The starting design is a 93-residue minibinder with three helices, modelled against a GyrI-like domain-containing protein from Tessaracoccus.

Target sequence: MTDTTDPTTPQVVNRDPATTAAVRAHERMDNLAQLYDRAFPALAEVLGQQGLEHGAPFGMYGPVDEGVVDIEIGFTTSAPVEPSGDVVPGQLPGGEYATMTHVGPYDGLGASWEALGQWIKEQGRTSGQTVFEVYTDDPVGSDPAALRTDLFWSLV

Starting design: SEDDAGLPPEERLRRLWYRLRHLRAIYGLLIFAMNSDGSGLSFFEAEAAQKNGELSPEEKARRRKIIEEILKNLKADMEKRQKEYDEAMKEYN

Predicted structure:
Amino acid sequence: MTDTTDPTTPQVVNRDPATTAAVRAHERMDNLAQLYDRAFPALAEVLGQQGLEHGAPFGMYGPVDEGVVDIEIGFTTSAPVEPSGDVVPGQLPGGEYATMTHVGPYDGLGASWEALGQWIKEQGRTSGQTVFEVYTDDPVGSDPAALRTDLFWSLV
Amino acid sequence: SEDDAGLPPEERLRRLWYRLRHLRAIYGLLIFAMNSDGSGLSFFEAEAAQKNGELSPEEKARRRKIIEEILKNLKADMEKRQKEYDEAMKEYN
Repeated sequence: MTDTTDPTTPQVVNRDPATTAAVRAHERMDNLAQLYDRAFPALAEVLGQQGLEHGAPFGMYGPVDEGVVDIEIGFTTSAPVEPSGDVVPGQLPGGEYATMTHVGPYDGLGASWEALGQWIKEQGRTSGQTVFEVYTDDPVGSDPAALRTDLFWSLV
Repeated sequence: SEDDAGLPPEERLRRLWYRLRHLRAIYGLLIFAMNSDGSGLSFFEAEAAQKNGELSPEEKARRRKIIEEILKNLKADMEKRQKEYDEAMKEYN
């Protein structure tokens, strides 16, 4: 009975910190379009100019108060970026996480987060304040119904 | 959009997808928060509630109304960005 390796099934992992290049905002959640419009062009330009290899894109979400969120979006990188404009070095924090992979339509992301949150409680664990998503598949040349999103929710 | 004109077609498509993906990710998290009877909202607002004690029914209703308006606006933005992405994908193919 060895079914714990299915990525769509929740599990606990320990992660090393991952170096990132990121753009940050503290904004009302319905006012983030400007962040998104400026962030990926800026990241692409800065990483290209500095010759940094990068991994998958990510989104990391901090506390929300009255609809305002701390958000960080970017890429994992091979080394810390030198700050340039809105682009700053950062990290995806290391430590213990509950994780699962969401496959397919984005309409179901809320249900996947709910399943992960419920699973954390069923394990007798307490969720932390770090939440991030990693978008491991390149959308170019991929079936949209098969695209994966890895979900990470820190444990205390 | 128009500032993407000099990009390789694959990179332009990736940028449009990341924009759409970001909005959908935030929407999904917020839907999770709204559907949860405590755990989702606790995640987003737990520290505020701890610092201020229990929120009054009026304050909870006010905060919920803010979130509902944000969801409406996000849905409109997602529909706009989905259309933009779909058009770019047709041109790419």

Helix 1 supplies most of the interface, lying across the target's Tyr36, Phe40, Tyr61, Tyr106 and Trp113. Helix 2 adds two phenylalanines, and helix 3 forms salt bridges with the target's Asp37, Asp65 and Glu66. All structures and effects come from comparing computer predictions, not from measurement.

## Y18F+I66S

Binder Tyr18 (helix 1) rests on the target's Phe40 and Pro57, and Ile66 (helix 3) on its Glu66. With these changes, the binder is predicted to bind less readily. Phe18 keeps both contacts and adds target Tyr135, while Ser66 only grazes Glu66. The lost hydroxyl or the reduced packing could be responsible.

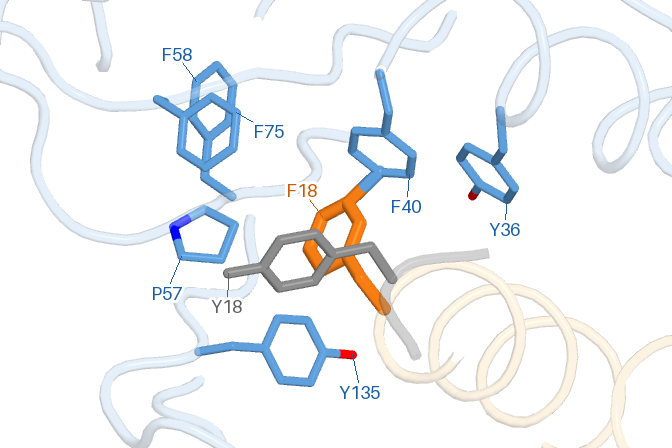
Y18F near target Phe40, Pro57 and Tyr135, with the old side chain gray, the new one orange and target residues blue. In every panel, a dashed line is a polar contact in that particular model; some don't hold up in repeat predictions, and the text doesn't count them.

## L16A+R21Q

In helix 1, Leu16 has no lasting target contact, while Arg21 touches the target's Tyr106 and Tyr135 and hydrogen-bonds to its Thr149. Predicted binding goes up, and this mutant becomes the working design. Ala16 stays off the interface, and Gln21 retains only Tyr135. Contacts do not explain the gain, though a smaller, neutral side chain may suit this aromatic patch.

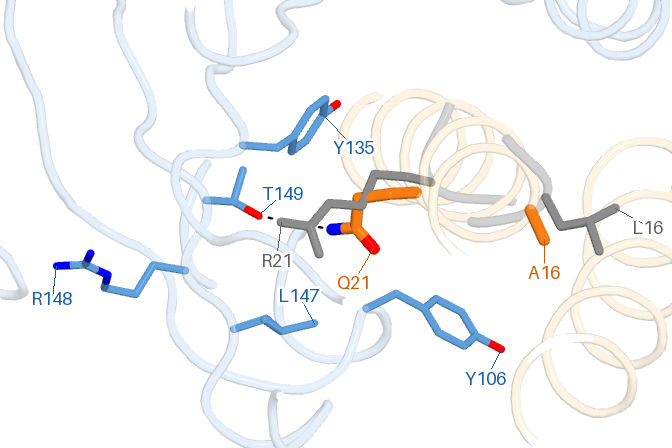
R21Q and L16A, with target Tyr106, Tyr135 and Thr149.

## L29M+E69Q

Leu29 (helix 1) sits against the target's Tyr61 and Trp113, and Glu69 (helix 3) pairs with its Arg28. The mutant is expected to bind less avidly than the working design and is dropped. Met29 keeps both rings and reaches target Glu133, but Gln69 loses the salt bridge, and binder Phe32 leaves target Trp153. Either loss could matter.

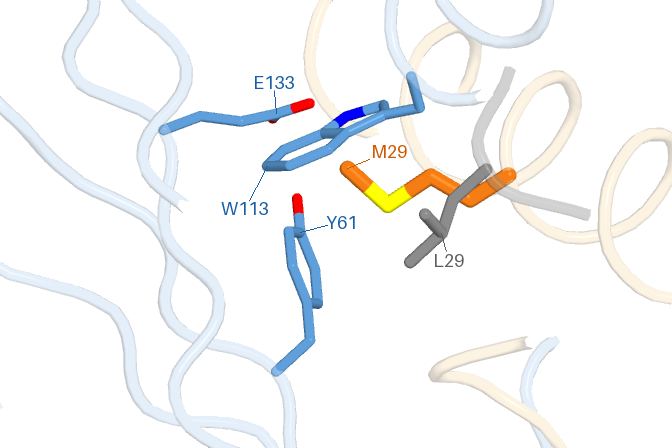
L29M with target Tyr61, Trp113 and Glu133.

## L29V+E47Q

Leu29, on the target's Tyr61 and Trp113, changes together with Glu47 (helix 2), which touches its Pro63. Modelled engagement wanes, so neither change is kept. Gln47 still meets Pro63, whereas Val29 has no stable contact and is probably too short to reach the rings.

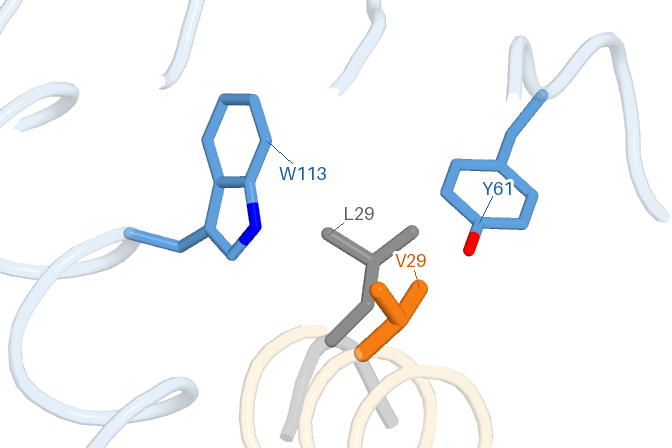
L29V with target Tyr61 and Trp113.

## L23D+L30I

In helix 1, Leu23 lies on the target's Tyr36 and Leu30 on its Met29. The predicted outcome is essentially no change, and the working design stands. Asp23 merely brushes target Ala33, while Ile30 preserves the Met29 contact. Leucine's packing at position 23 seems dispensable.

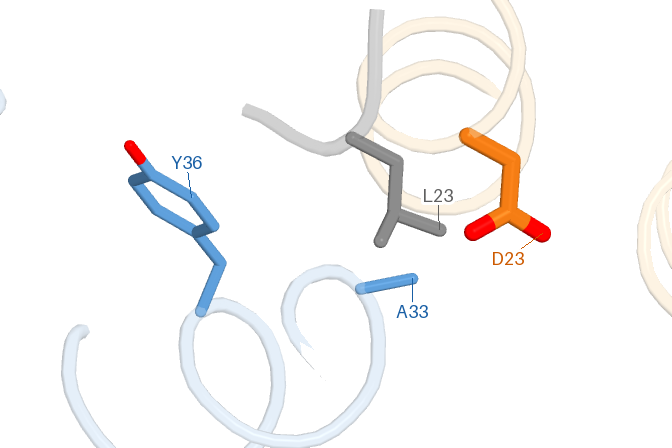
L23D with target Ala33 and Tyr36.

## R14L+E69L

Arg14 (helix 1) pairs with the target's Asp138 and touches its Pro139 and Val140, while Glu69 pairs with its Arg28. The binder is now predicted to bind less readily, and the mutant is discarded. Both salt bridges vanish, Leu14 scarcely reaches Pro139, and binder Glu10 and Leu13 leave Val140. Leucine's lack of charge probably costs at one or both sites.

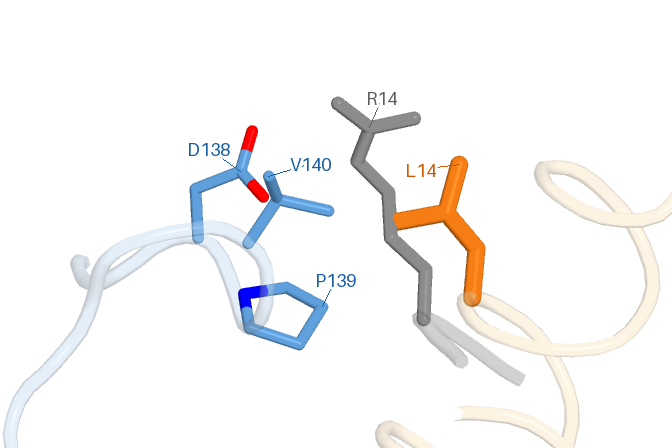
R14L with target Asp138, Pro139 and Val140.

## E47Y+I70W

Glu47 touches the target's Pro63, and Ile70 (helix 3) nestles against its Arg28, Met29, Asp30 and Gly67. Predicted binding goes down sharply, so the working design stays. Tyr47 adds target Gln129, and Trp70 trades Arg28 for Val64 and Glu66. Binder Asn73 loses its hydrogen bond to Asp30, and Leu74 its packing there, suggesting that the added bulk displaces helix 3.

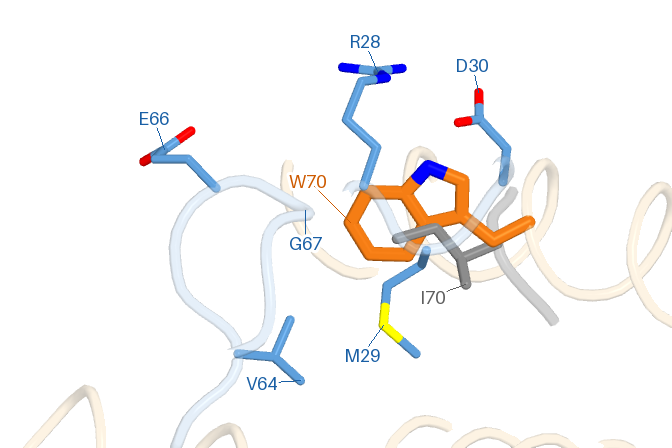
I70W with target Arg28, Met29, Asp30, Val64, Glu66 and Gly67.

## R24L+A25K

In helix 1, Arg24 leans on the target's Tyr106, and Ala25 is just within reach of its Tyr61, Leu109, Glu133 and Tyr135. The mutant is expected to bind about as well as the working design, which is retained. Leu24 moves to target Asp107. Lys25 pairs with Glu133 and hydrogen-bonds to target Tyr36, Tyr61 and Tyr135. However, the binder shifts and its Tyr18 leaves target Phe40 and Pro57, perhaps cancelling the gain.

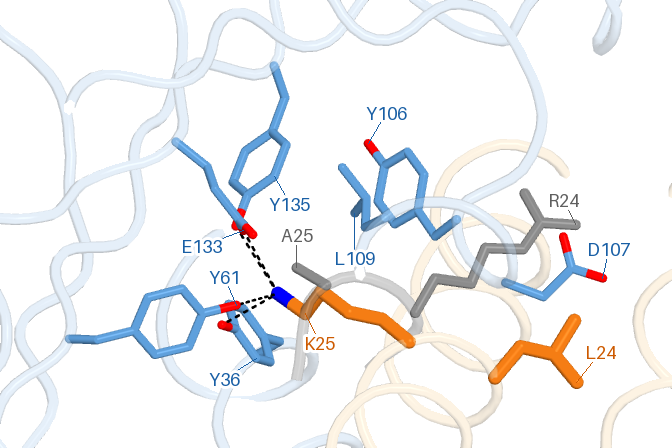
A25K and R24L with target Tyr36, Tyr61, Tyr106, Asp107, Glu133 and Tyr135.

## R24Y+F43N

Arg24 contacts the target's Tyr106, and Phe43 (helix 2) covers its Val131 and Trp153. Modelled engagement persists about unchanged, and the mutant is not adopted. Tyr24 spreads over target Tyr106, Asp107 and Leu109, while Asn43 loses contact. The effects may offset each other, or both may be small.

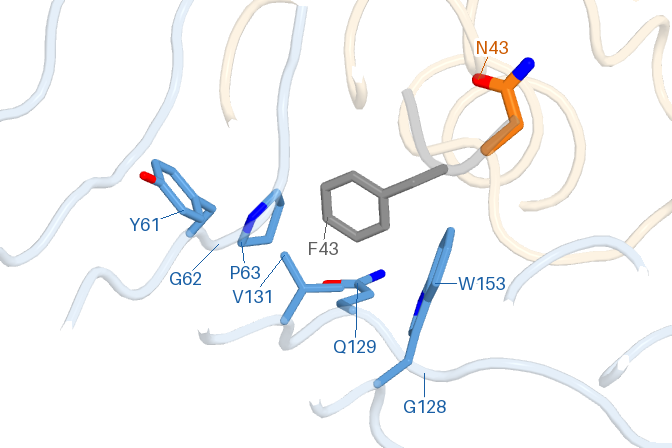
F43N with target Val131 and Trp153.

## R14W+L23K

Arg14 holds the target's Asp138, Pro139 and Val140, and Leu23 meets its Tyr36. The predicted outcome is a steep decline, and both changes are rejected. The model cannot place this binder reliably, so its contacts are unknown. Tryptophan cannot form the salt bridge, and lysine puts a charge near an aromatic ring; either might contribute.

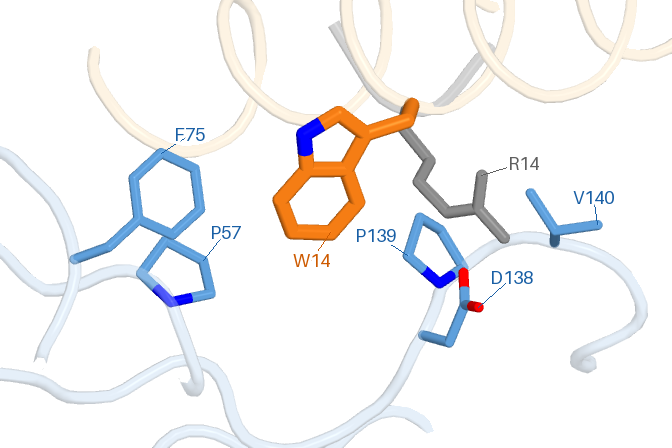
R14W, overlaid on the working design's pose, with target Asp138, Pro139 and Val140.

## R15K+L30Y

In helix 1, Arg15 touches the target's Pro41 and Leu30 its Met29. The altered binder is predicted to bind less readily and is set aside. Tyr30 adds target Val64, and Lys15 pairs with target Asp37. Binder Arg81 loses its own bridge to Asp37, while Arg19 and His22 leave target Phe40, so the new contacts may come at the expense of existing ones.

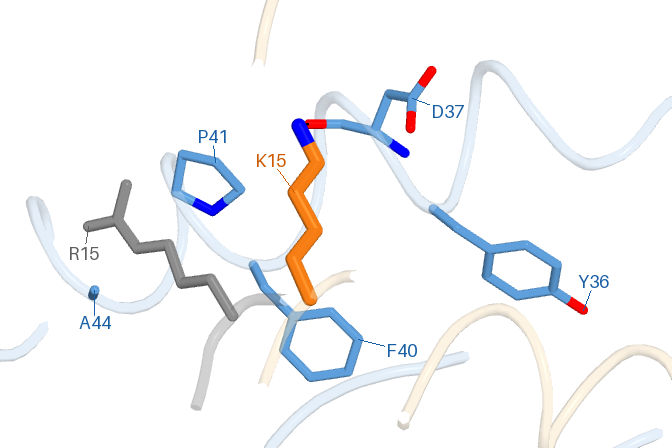
R15K with target Asp37, Phe40 and Pro41.

## W17R+I26Y

In helix 1, Trp17 lies against the target's Pro139 and Leu147, and Ile26 against its Met29, Leu32 and Tyr61. Predicted binding goes down steeply, leaving the working design in place. No trustworthy pose emerges. Plausibly, arginine suits the nonpolar patch poorly, or tyrosine overfills the space around position 26.

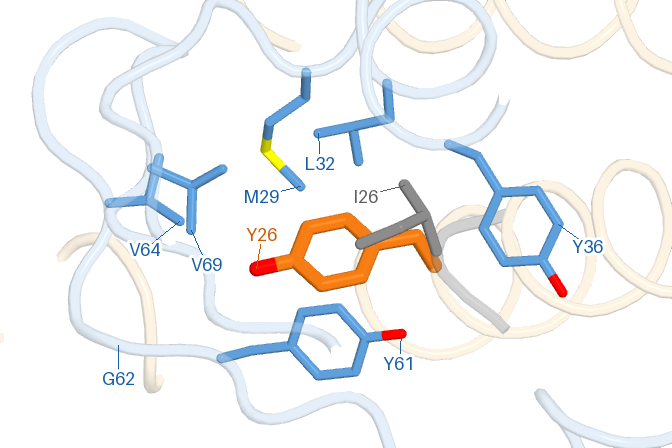
I26Y with target Met29, Leu32 and Tyr61.

## R15N+Y85F

Arg15 rests on the target's Pro41, and Tyr85 (helix 3) skims its Pro144. The mutant is expected to bind much as the working design does and is not carried forward. Asn15 moves to target Phe40, and Phe85 settles on Pro144. Neither the charge nor the hydroxyl appears essential.

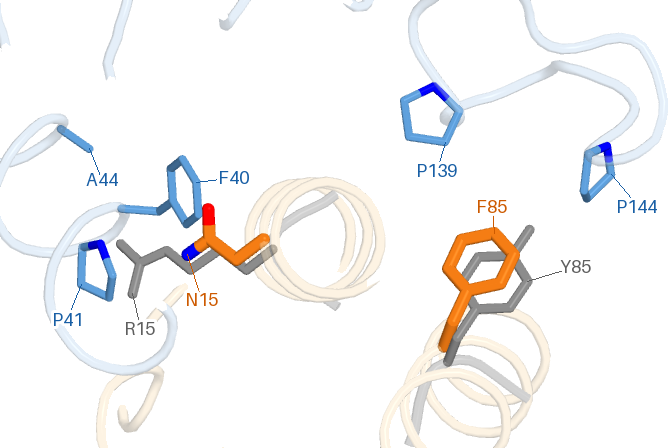
R15N and Y85F with target Phe40, Pro41 and Pro144.

## H22F+R81K

His22 (helix 1) sits among the target's Tyr36, Phe40, Ile73 and Tyr135 and hydrogen-bonds to its Phe58 backbone. Arg81 (helix 3) pairs with target Asp37. Modelled engagement intensifies, making this the working design. Phe22 gives up the hydrogen bond but keeps the packing and extends it to target Pro57, Phe58 and Gly59, while Lys81 preserves the salt bridge. A nonpolar ring probably suits this hydrophobic pocket, although neither change is tested alone.

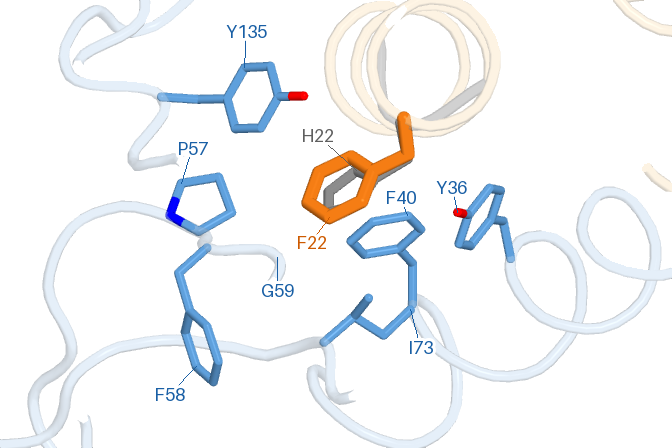
H22F with target Tyr36, Phe40, Pro57, Phe58, Gly59, Ile73 and Tyr135.

## R15Q+S42D

Arg15 touches the target's Pro41, while Ser42 (helix 2) has no regular target contact. The predicted outcome is an improvement, and both changes are kept. Gln15 lies against target Phe40 and hydrogen-bonds to its backbone, which the shorter asparagine may be unable to reach. Asp42 stays off the interface, though an indirect contribution is possible.

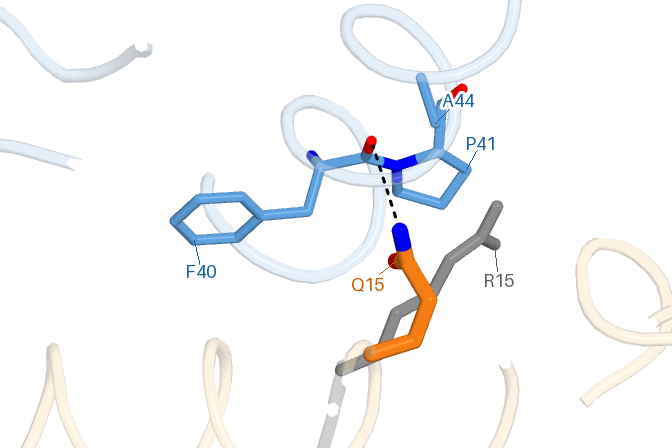
R15Q with target Phe40, Pro41 and Ala44.

## The resulting design

The best design carries L16A+R21Q+H22F+R81K+R15Q+S42D. It is predicted to bind far better than the starting design, with a confidently modelled interface.

Final sequence: SEDDAGLPPEERLRQAWYRLQFLRAIYGLLIFAMNSDGSGLDFFEAEAAQKNGELSPEEKARRRKIIEEILKNLKADMEKKQKEYDEAMKEYN

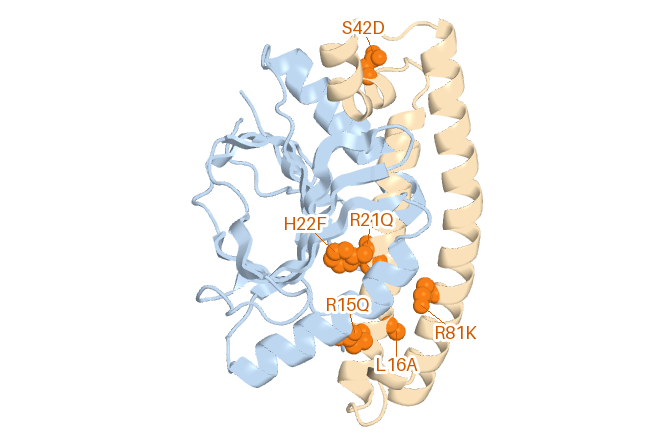
The final complex, with the target pale blue, the binder pale orange and side chains that differ from the start as orange spheres.

The predictions favor a largely hydrophobic helix 1, though paired changes make each position's role an inference. Binder Phe22 fills the pocket by target Tyr36 and Phe40, with Tyr18 alongside. Trp17 covers target Pro139 and Leu147, while medium-sized aliphatic side chains at 26 and 29 meet target Tyr61. Neutral glutamines appear to suit positions 15 and 21.

Around this core, the models favor keeping complementary charges: binder Arg14 for target Asp138, a basic residue at 81 for Asp37, and Glu69 near Arg28. Position 24 tolerates varied side chains. Changes to avoid include bulky rings at 26 and 70, positive charge at 17, shortening Leu29, and removing the charge at 14 or 69.